Mutating a minibinder against a host attachment protein

The starting design was a 93-residue minibinder with two helices and three strands, and it could not be placed with confidence on its target, a host attachment protein from Sphingomonadaceae. All structures and effects described here were computed, not measured.

The target sequence: MRLPHDCLILVADGRKMLLLRNEGTSDDPSLVVDYGLEQPNPADRDQKSDARDQRPTVGSPGQASTGEVDYHRQAEDDFAREAAAYLNALALRNALTRLIVIAPPRTLGELRRHYHREVSARLVVEIAKTMTGQPTNAIARFLVAQEEVG

The starting binder sequence: SEEEERAARAYRRVLNRFARLLAPIVEPGEVARFRDVRDPRGRPVYDVVYLVFERPDGRRSPPVAIRLDDSDAEFLAEAREALEDWREELRRQ

This is the structural model for those sequences.
Amino acid sequence: MRLPHDCLILVADGRKMLLLRNEGTSDDPSLVVDYGLEQPNPADRDQKSDARDQRPTVGSPGQASTGEVDYHRQAEDDFAREAAAYLNALALRNALTRLIVIAPPRTLGELRRHYHREVSARLVVEIAKTMTGQPTNAIARFLVAQEEVG
Amino acid sequence: SEEEERAARAYRRVLNRFARLLAPIVEPGEVARFRDVRDPRGRPVYDVVYLVFERPDGRRSPPVAIRLDDSDAEFLAEAREALEDWREELRRQ
Repeated sequence: MRLPHDCLILVADGRKMLLLRNEGTSDDPSLVVDYGLEQPNPADRDQKSDARDQRPTVGSPGQASTGEVDYHRQAEDDFAREAAAYLNALALRNALTRLIVIAPPRTLGELRRHYHREVSARLVVEIAKTMTGQPTNAIARFLVAQEEVG
Repeated sequence: SEEEERAARAYRRVLNRFARLLAPIVEPGEVARFRDVRDPRGRPVYDVVYLVFERPDGRRSPPVAIRLDDSDAEFLAEAREALEDWREELRRQ
């Protein structure tokens, strides 16, 4: 397939995402890592805690949390939610033109549940494959070899 | 800088307005929080924010990206939808 200049490729699995940008041409792509995220941590999401102390909070928490959740499964689901949230914010800032997603079927399914419509409108194709361990030139060759979509 | 400080103040004013709009629809035991969106260099941006709903047991909704230039009606529609989706998710557990 052709990869337009500035198109974004999300390569993700249950614990890692890489957002690649094509800085090359449509026929000679050159993928560069634009953003990366691994293993989301609730404390890491809040590491700018002083800033959040200044933002309004609505509602009352009532009792303190017990913390009895399955952190392994929840961490993978939370990770897909965070990846989708990042894409959603990009789309709402008009910083997302075309999106390709490469991820395992479970990750693809979880991402779809959380895409803003502006992300869905720019989604070119989803490819059910784990490629987070591949170098960027291998990912580029793989995508170029794929059949043209629409 | 003065430009950044102005943007941060405007951002906070909008978030305070959005919080007032949320207050009637949030139920006991529900907490709504705003979380900064950051650019790739880790700097906060002031034109989009995440809205997150939380339970006392530590469960959190997916972050919902919200434009700061939403009208009150647009914001409430998005927030109601996200809150209902979160309530439904909790019922399935």

Each variant was made from the best design so far, called the baseline, and compared with it.

The predicted effect of R35I, in the binder's first strand, was weaker binding. The mutation exchanged a positive charge for a branched hydrocarbon, but neither version had a reliable position on the target, so no contacts could explain the difference. Arg35 stayed.

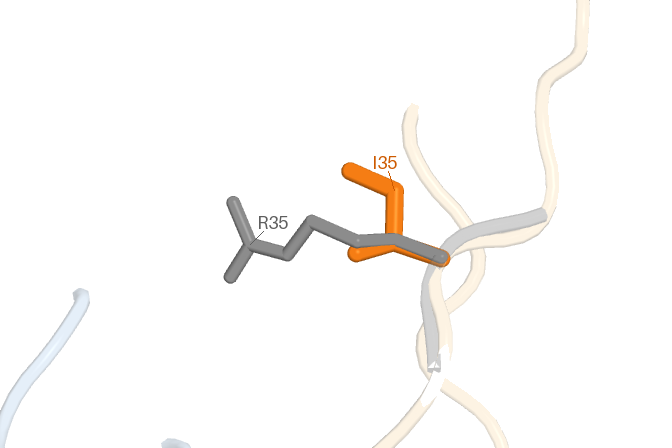
R35I, with the old binder laid onto the new pose, the old side chain gray and the new one orange; target residues, blue in close-ups, are too distant to be drawn. Here and below, any dashes link polar atoms that lie close in one sampled model; the text goes by what most predictions agree on, which may be fewer bonds.

Once A32P was made in the same strand, the binder was predicted to grip the target more tightly than the baseline did. The complex could now be modelled with confidence, although Pro32 made no consistent contact with the target. Proline restricts the backbone, so it may have acted through the binder's own shape. A32P was carried forward.

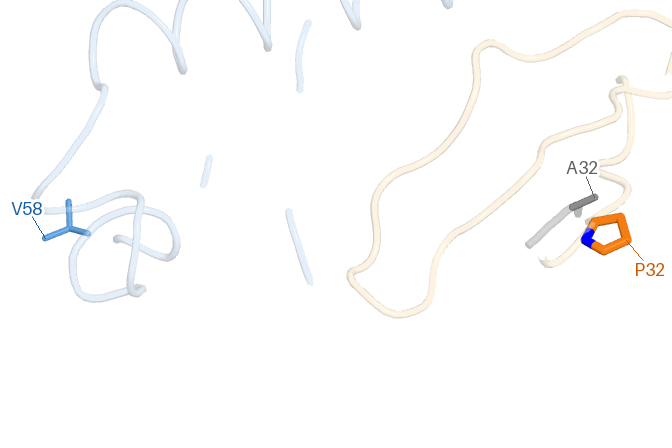
A32P, shown with target Val58.

In the modelled complex, V31T raised affinity by a large margin. Neither valine nor threonine at this first-strand position kept in touch with the target. The two are similar in shape, with threonine carrying a hydroxyl in place of a methyl group, and the contacts did not reveal why that mattered. The baseline became V31T/A32P.

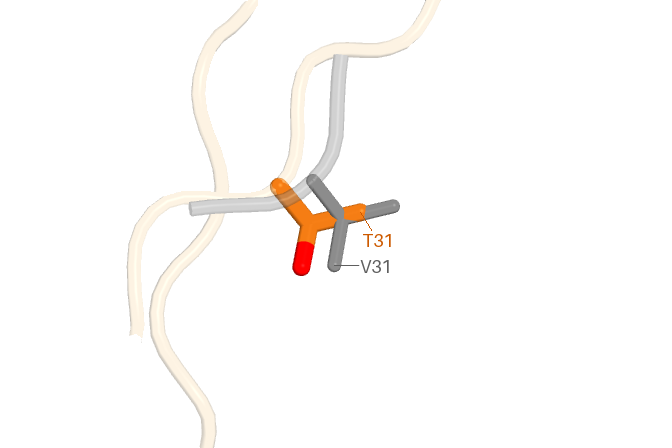
V31T, with no target residue near enough to be drawn.

P32A, which restored the original alanine while keeping Thr31, was predicted to give weaker binding. Unlike the proline, Ala32 formed a backbone-to-backbone hydrogen bond with target Val58. The binder also shifted, bringing its Leu15 against target Arg55 and Pro56, and its Ala19 against that same proline. New contacts evidently did not guarantee a better arrangement, and Pro32 was retained.

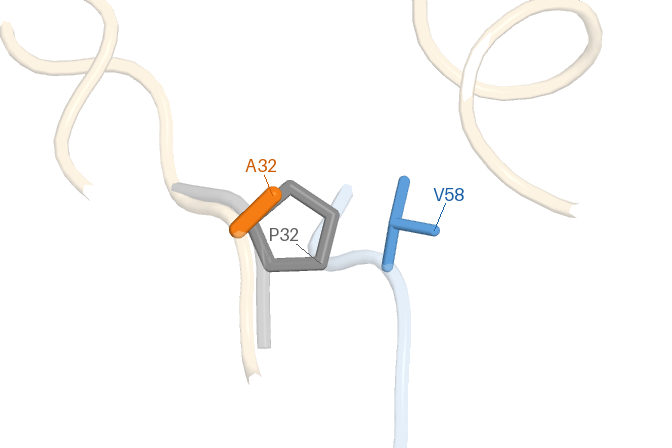
P32A and target Val58, with the old binder laid onto the new pose.

With R67M in the third strand, the binder was predicted to hold the target far more loosely than the baseline did. Arg67 had rested against target Leu92 and hydrogen-bonded to its backbone, whereas the methionine variant had no dependable placement. Methionine is long and nonpolar, and this comparison alone could not separate the cost of losing arginine from that of introducing such a side chain. The mutation was dropped.

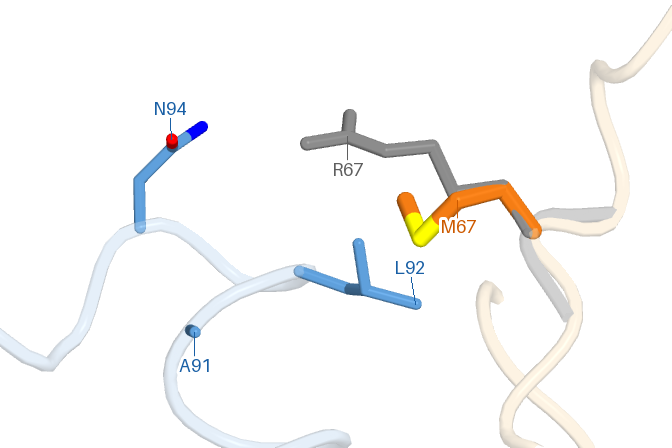
R67M laid onto the earlier design's pose, with target Ala91, Leu92 and Asn94.

Y50A, in the second strand, sharply reduced the computed affinity. Tyr50 had lain against target Ala85 and Ala89 and made a hydrogen bond to the backbone of Ala85. With alanine, the binder's position became uncertain. Small residues leave a helix surface open to a broad aromatic ring, and a methyl group probably could not cover that patch. Tyr50 stayed.

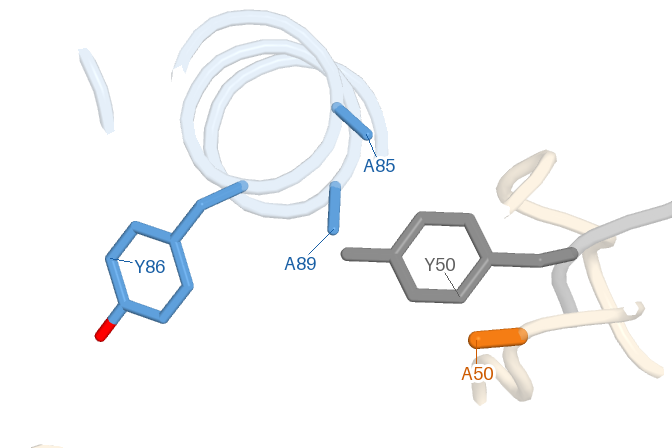
Y50A, shown with target Ala85, Tyr86 and Ala89.

R38P, in the loop after the first strand, was predicted to give much stronger binding. Arg38 had only grazed target Tyr86, while Pro38 sat against both Tyr35 and Tyr86 of the target. Binder Pro40 also came to rest on target Asp34 and Tyr35. Binder Tyr50 moved its hydrogen bond from the backbone of target Ala85 to that of Tyr86 and lost touch with Ala89. Proline rings pair well with aromatic side chains, and a stiffer loop may have helped too. R38P joined the baseline.

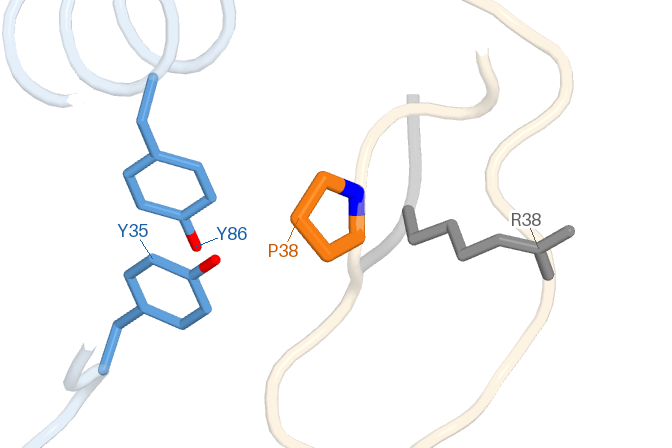
R38P, shown with target Tyr35 and Tyr86.

Once V48L was made in the second strand, the modelled grip was far looser than the baseline's. Val48 had fitted against target Ala89 and Arg93, and leucine reached Leu92 as well. But the binder moved: its Val37 left target Ala89, its Pro40 left target Asp34 and Tyr35, and its Tyr50 gained a hydrogen bond to the backbone of target Ala85. The longer side chain may have levered the loop away. Val48 was kept.

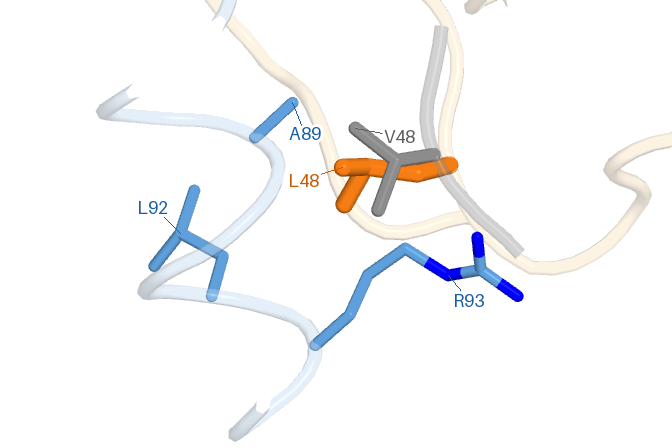
V48L, shown with target Ala89, Leu92 and Arg93.

Y50W was predicted to be an affinity-reducing change. Tyrosine had touched target Ala85 and hydrogen-bonded to the backbone of Tyr86. Tryptophan spread across Ala85, Tyr86 and Ala89 and bonded to the Ala85 backbone instead. Binder Val48 gained contact with target Leu92, but binder Pro40 lost target Tyr35. The larger ring seemed to cover more helix at the expense of the loop's fit, and it was not adopted.

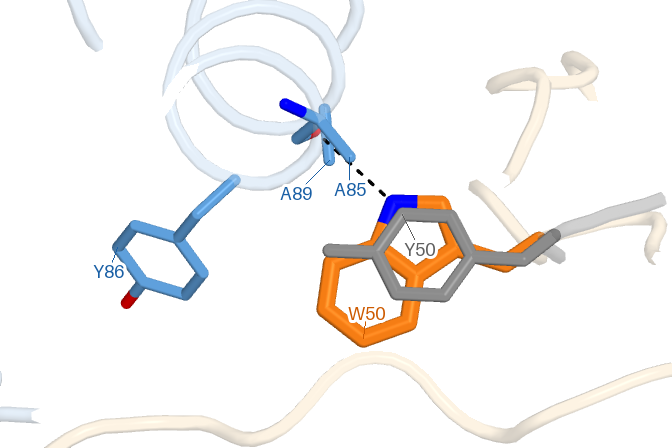
Y50W, shown with target Ala85, Tyr86 and Ala89.

A19Q, in the binder's first helix, was expected to make binding neither stronger nor weaker. Neither residue engaged the target consistently, which probably explains why a larger polar group was tolerated. Binder Val48 lost contact with target Ala89 at no evident cost. The baseline was unchanged.

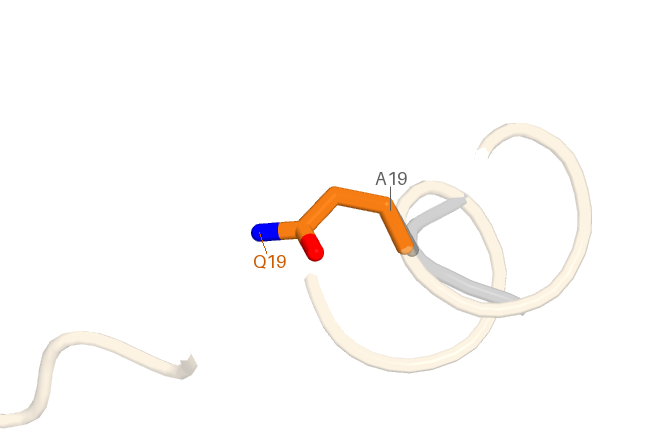
A19Q, with no target residue close enough to be shown.

With D69S, the binder was predicted to grip about as tightly as the baseline did. This position, in the loop after the third strand, had no lasting contact with the target before or after, so its negative charge appeared to matter little to the interface. Asp69 remained.

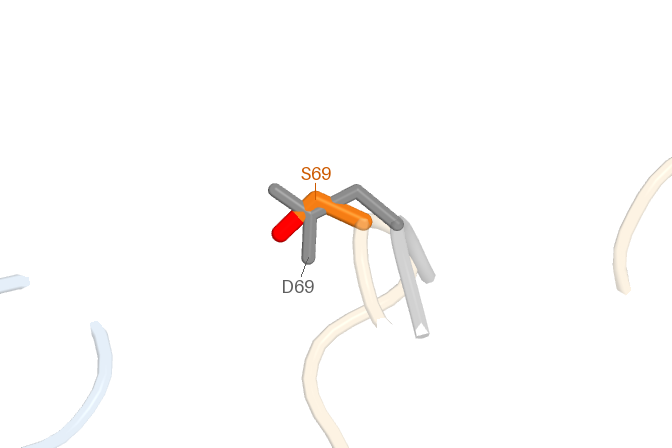
D69S, with no target residue within drawing range.

P62I, in the loop before the third strand, lowered the computed affinity. Isoleucine touched target Arg81 and His114 just as proline had, but the binder settled differently. The unchanged partners did not explain the loss, though proline's compact ring or constrained backbone may have suited this loop better. Pro62 stayed.

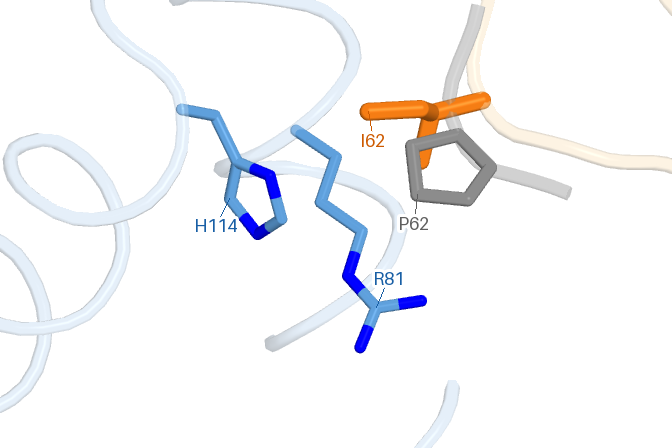
P62I, shown with target Arg81 and His114.

The predicted result of R67A was binding of about the same strength. Alanine gave up the hydrogen bond to the backbone of target Leu92 and only brushed that residue. Binder Val48 traded target Ala89 for Leu92, and binder Pro62 lost target His114. Arginine's hydrogen bond therefore looked dispensable in this baseline, suggesting that the earlier trouble may have come from methionine itself. With no clear gain, Arg67 was kept.

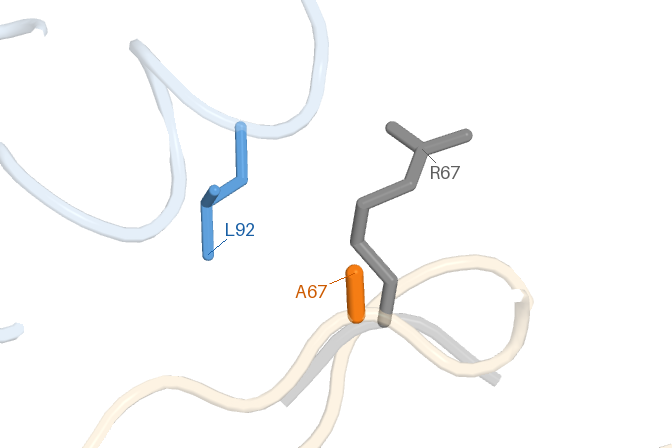
R67A, shown with target Leu92.

Once R67Y was made, the predicted hold on the target was far looser than the baseline's. Where arginine had met target Leu92, tyrosine left the whole binding arrangement in doubt. Taken with methionine and alanine, this suggested that the site tolerated a small residue or a flexible charged one, but not a bulky, largely nonpolar group. The variant was set aside.

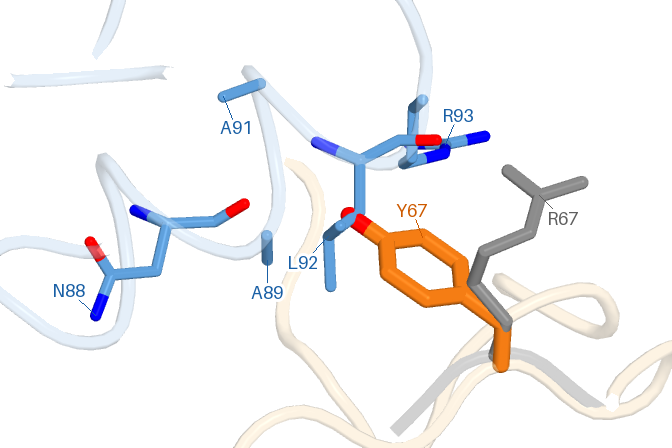
R67Y laid onto the earlier design's pose, with target Asn88, Ala89, Ala91, Leu92 and Arg93.

R92S, in the binder's second helix, was expected to leave binding neither stronger nor weaker. Binder Arg92 had sat near target Arg113, placing like charges together. Serine removed that pairing and made no regular contact of its own, and the binder shifted. Any repulsion was probably mild so close to the chain's end. The baseline stood.

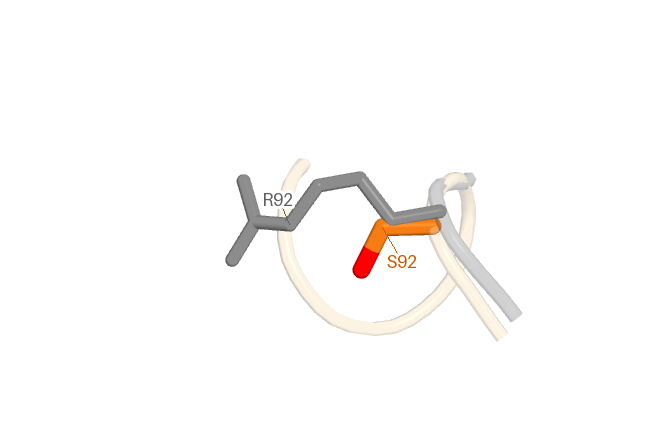
R92S, with the old binder laid onto the new pose and no target residue near enough to be drawn.

With R92K, the modelled grip was about as tight as the baseline's. Lysine kept the positive charge but did not stay close to target Arg113. Since arginine, serine and lysine all fared alike, charge at this binder position seemed unimportant. Arg92 remained.

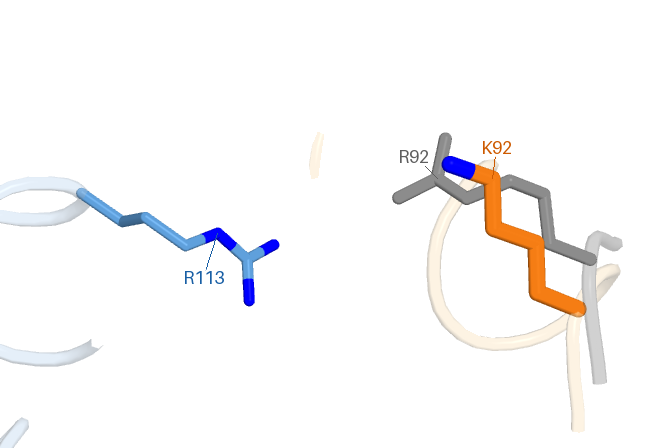
R92K, shown with target Arg113.

Y50Q reduced the predicted affinity. Glutamine hydrogen-bonded to the backbone of target Ala85 rather than Tyr86, and lacked the ring's packing against Ala85. The binder shifted, and its Val37 gained contact with target Tyr86 and Arg93, including a hydrogen bond from its own backbone to Arg93. Meanwhile binder Pro40, Pro62 and Ala65 parted from target Tyr35, His114 and Asn88, respectively. A hydrogen bond alone apparently could not replace tyrosine, which was retained.

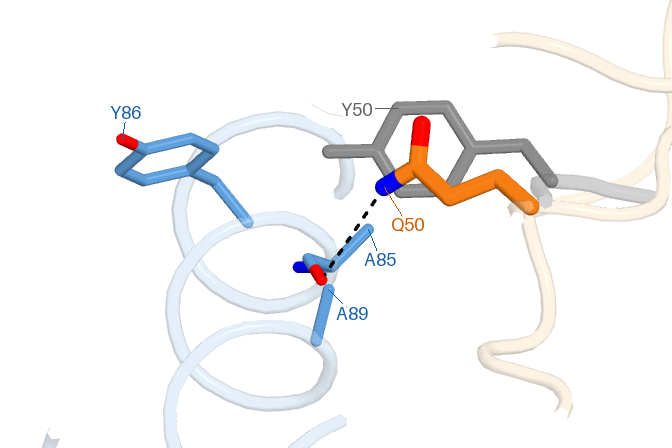
Y50Q, shown with target Ala85, Tyr86 and Ala89.

The best design overall was V31T/A32P/R38P, which had a confidently modelled interface and was predicted to bind far better than the start.

Its sequence: SEEEERAARAYRRVLNRFARLLAPIVEPGETPRFRDVPDPRGRPVYDVVYLVFERPDGRRSPPVAIRLDDSDAEFLAEAREALEDWREELRRQ

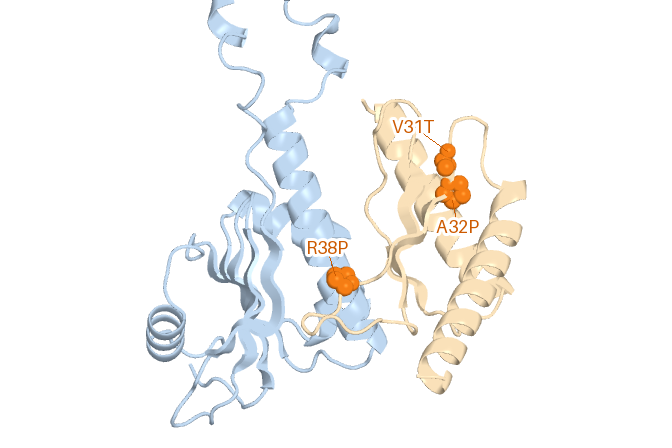
The whole final complex, with the target pale blue, the binder pale orange and the side chains that differ from the start as orange spheres.

The predictions favored a binder that covered the target's helical surface from Arg81 to Arg93 and reached Asp34 and Tyr35 on a nearby strand. At the center, binder Tyr50 supplied a ring against target Ala85 and a hydrogen bond to the Tyr86 backbone, while the binder's small Val37, Val48 and Ala65 gathered around target Ala89. Proline was preferred at binder position 38, against the target's tyrosines, and at 62, against target Arg81 and His114. Binder Thr31 and Pro32 helped without lasting target contacts.

Salt bridges joined binder Arg35, Asp47 and Glu89 to target Glu82, Arg93 and Arg81, respectively. Of these binder residues only Arg35 was varied, and isoleucine fared worse there in the starting design. The mutations tried at binder positions 19, 69 and 92 made little difference.

The changes to avoid were extra length at binder position 48, alanine, glutamine or tryptophan at 50, methionine or tyrosine at 67, and giving up the prolines at 32, 38 or 62. Overall, the predictions favored proline-rich loops and compact side chains around a well-fitted tyrosine.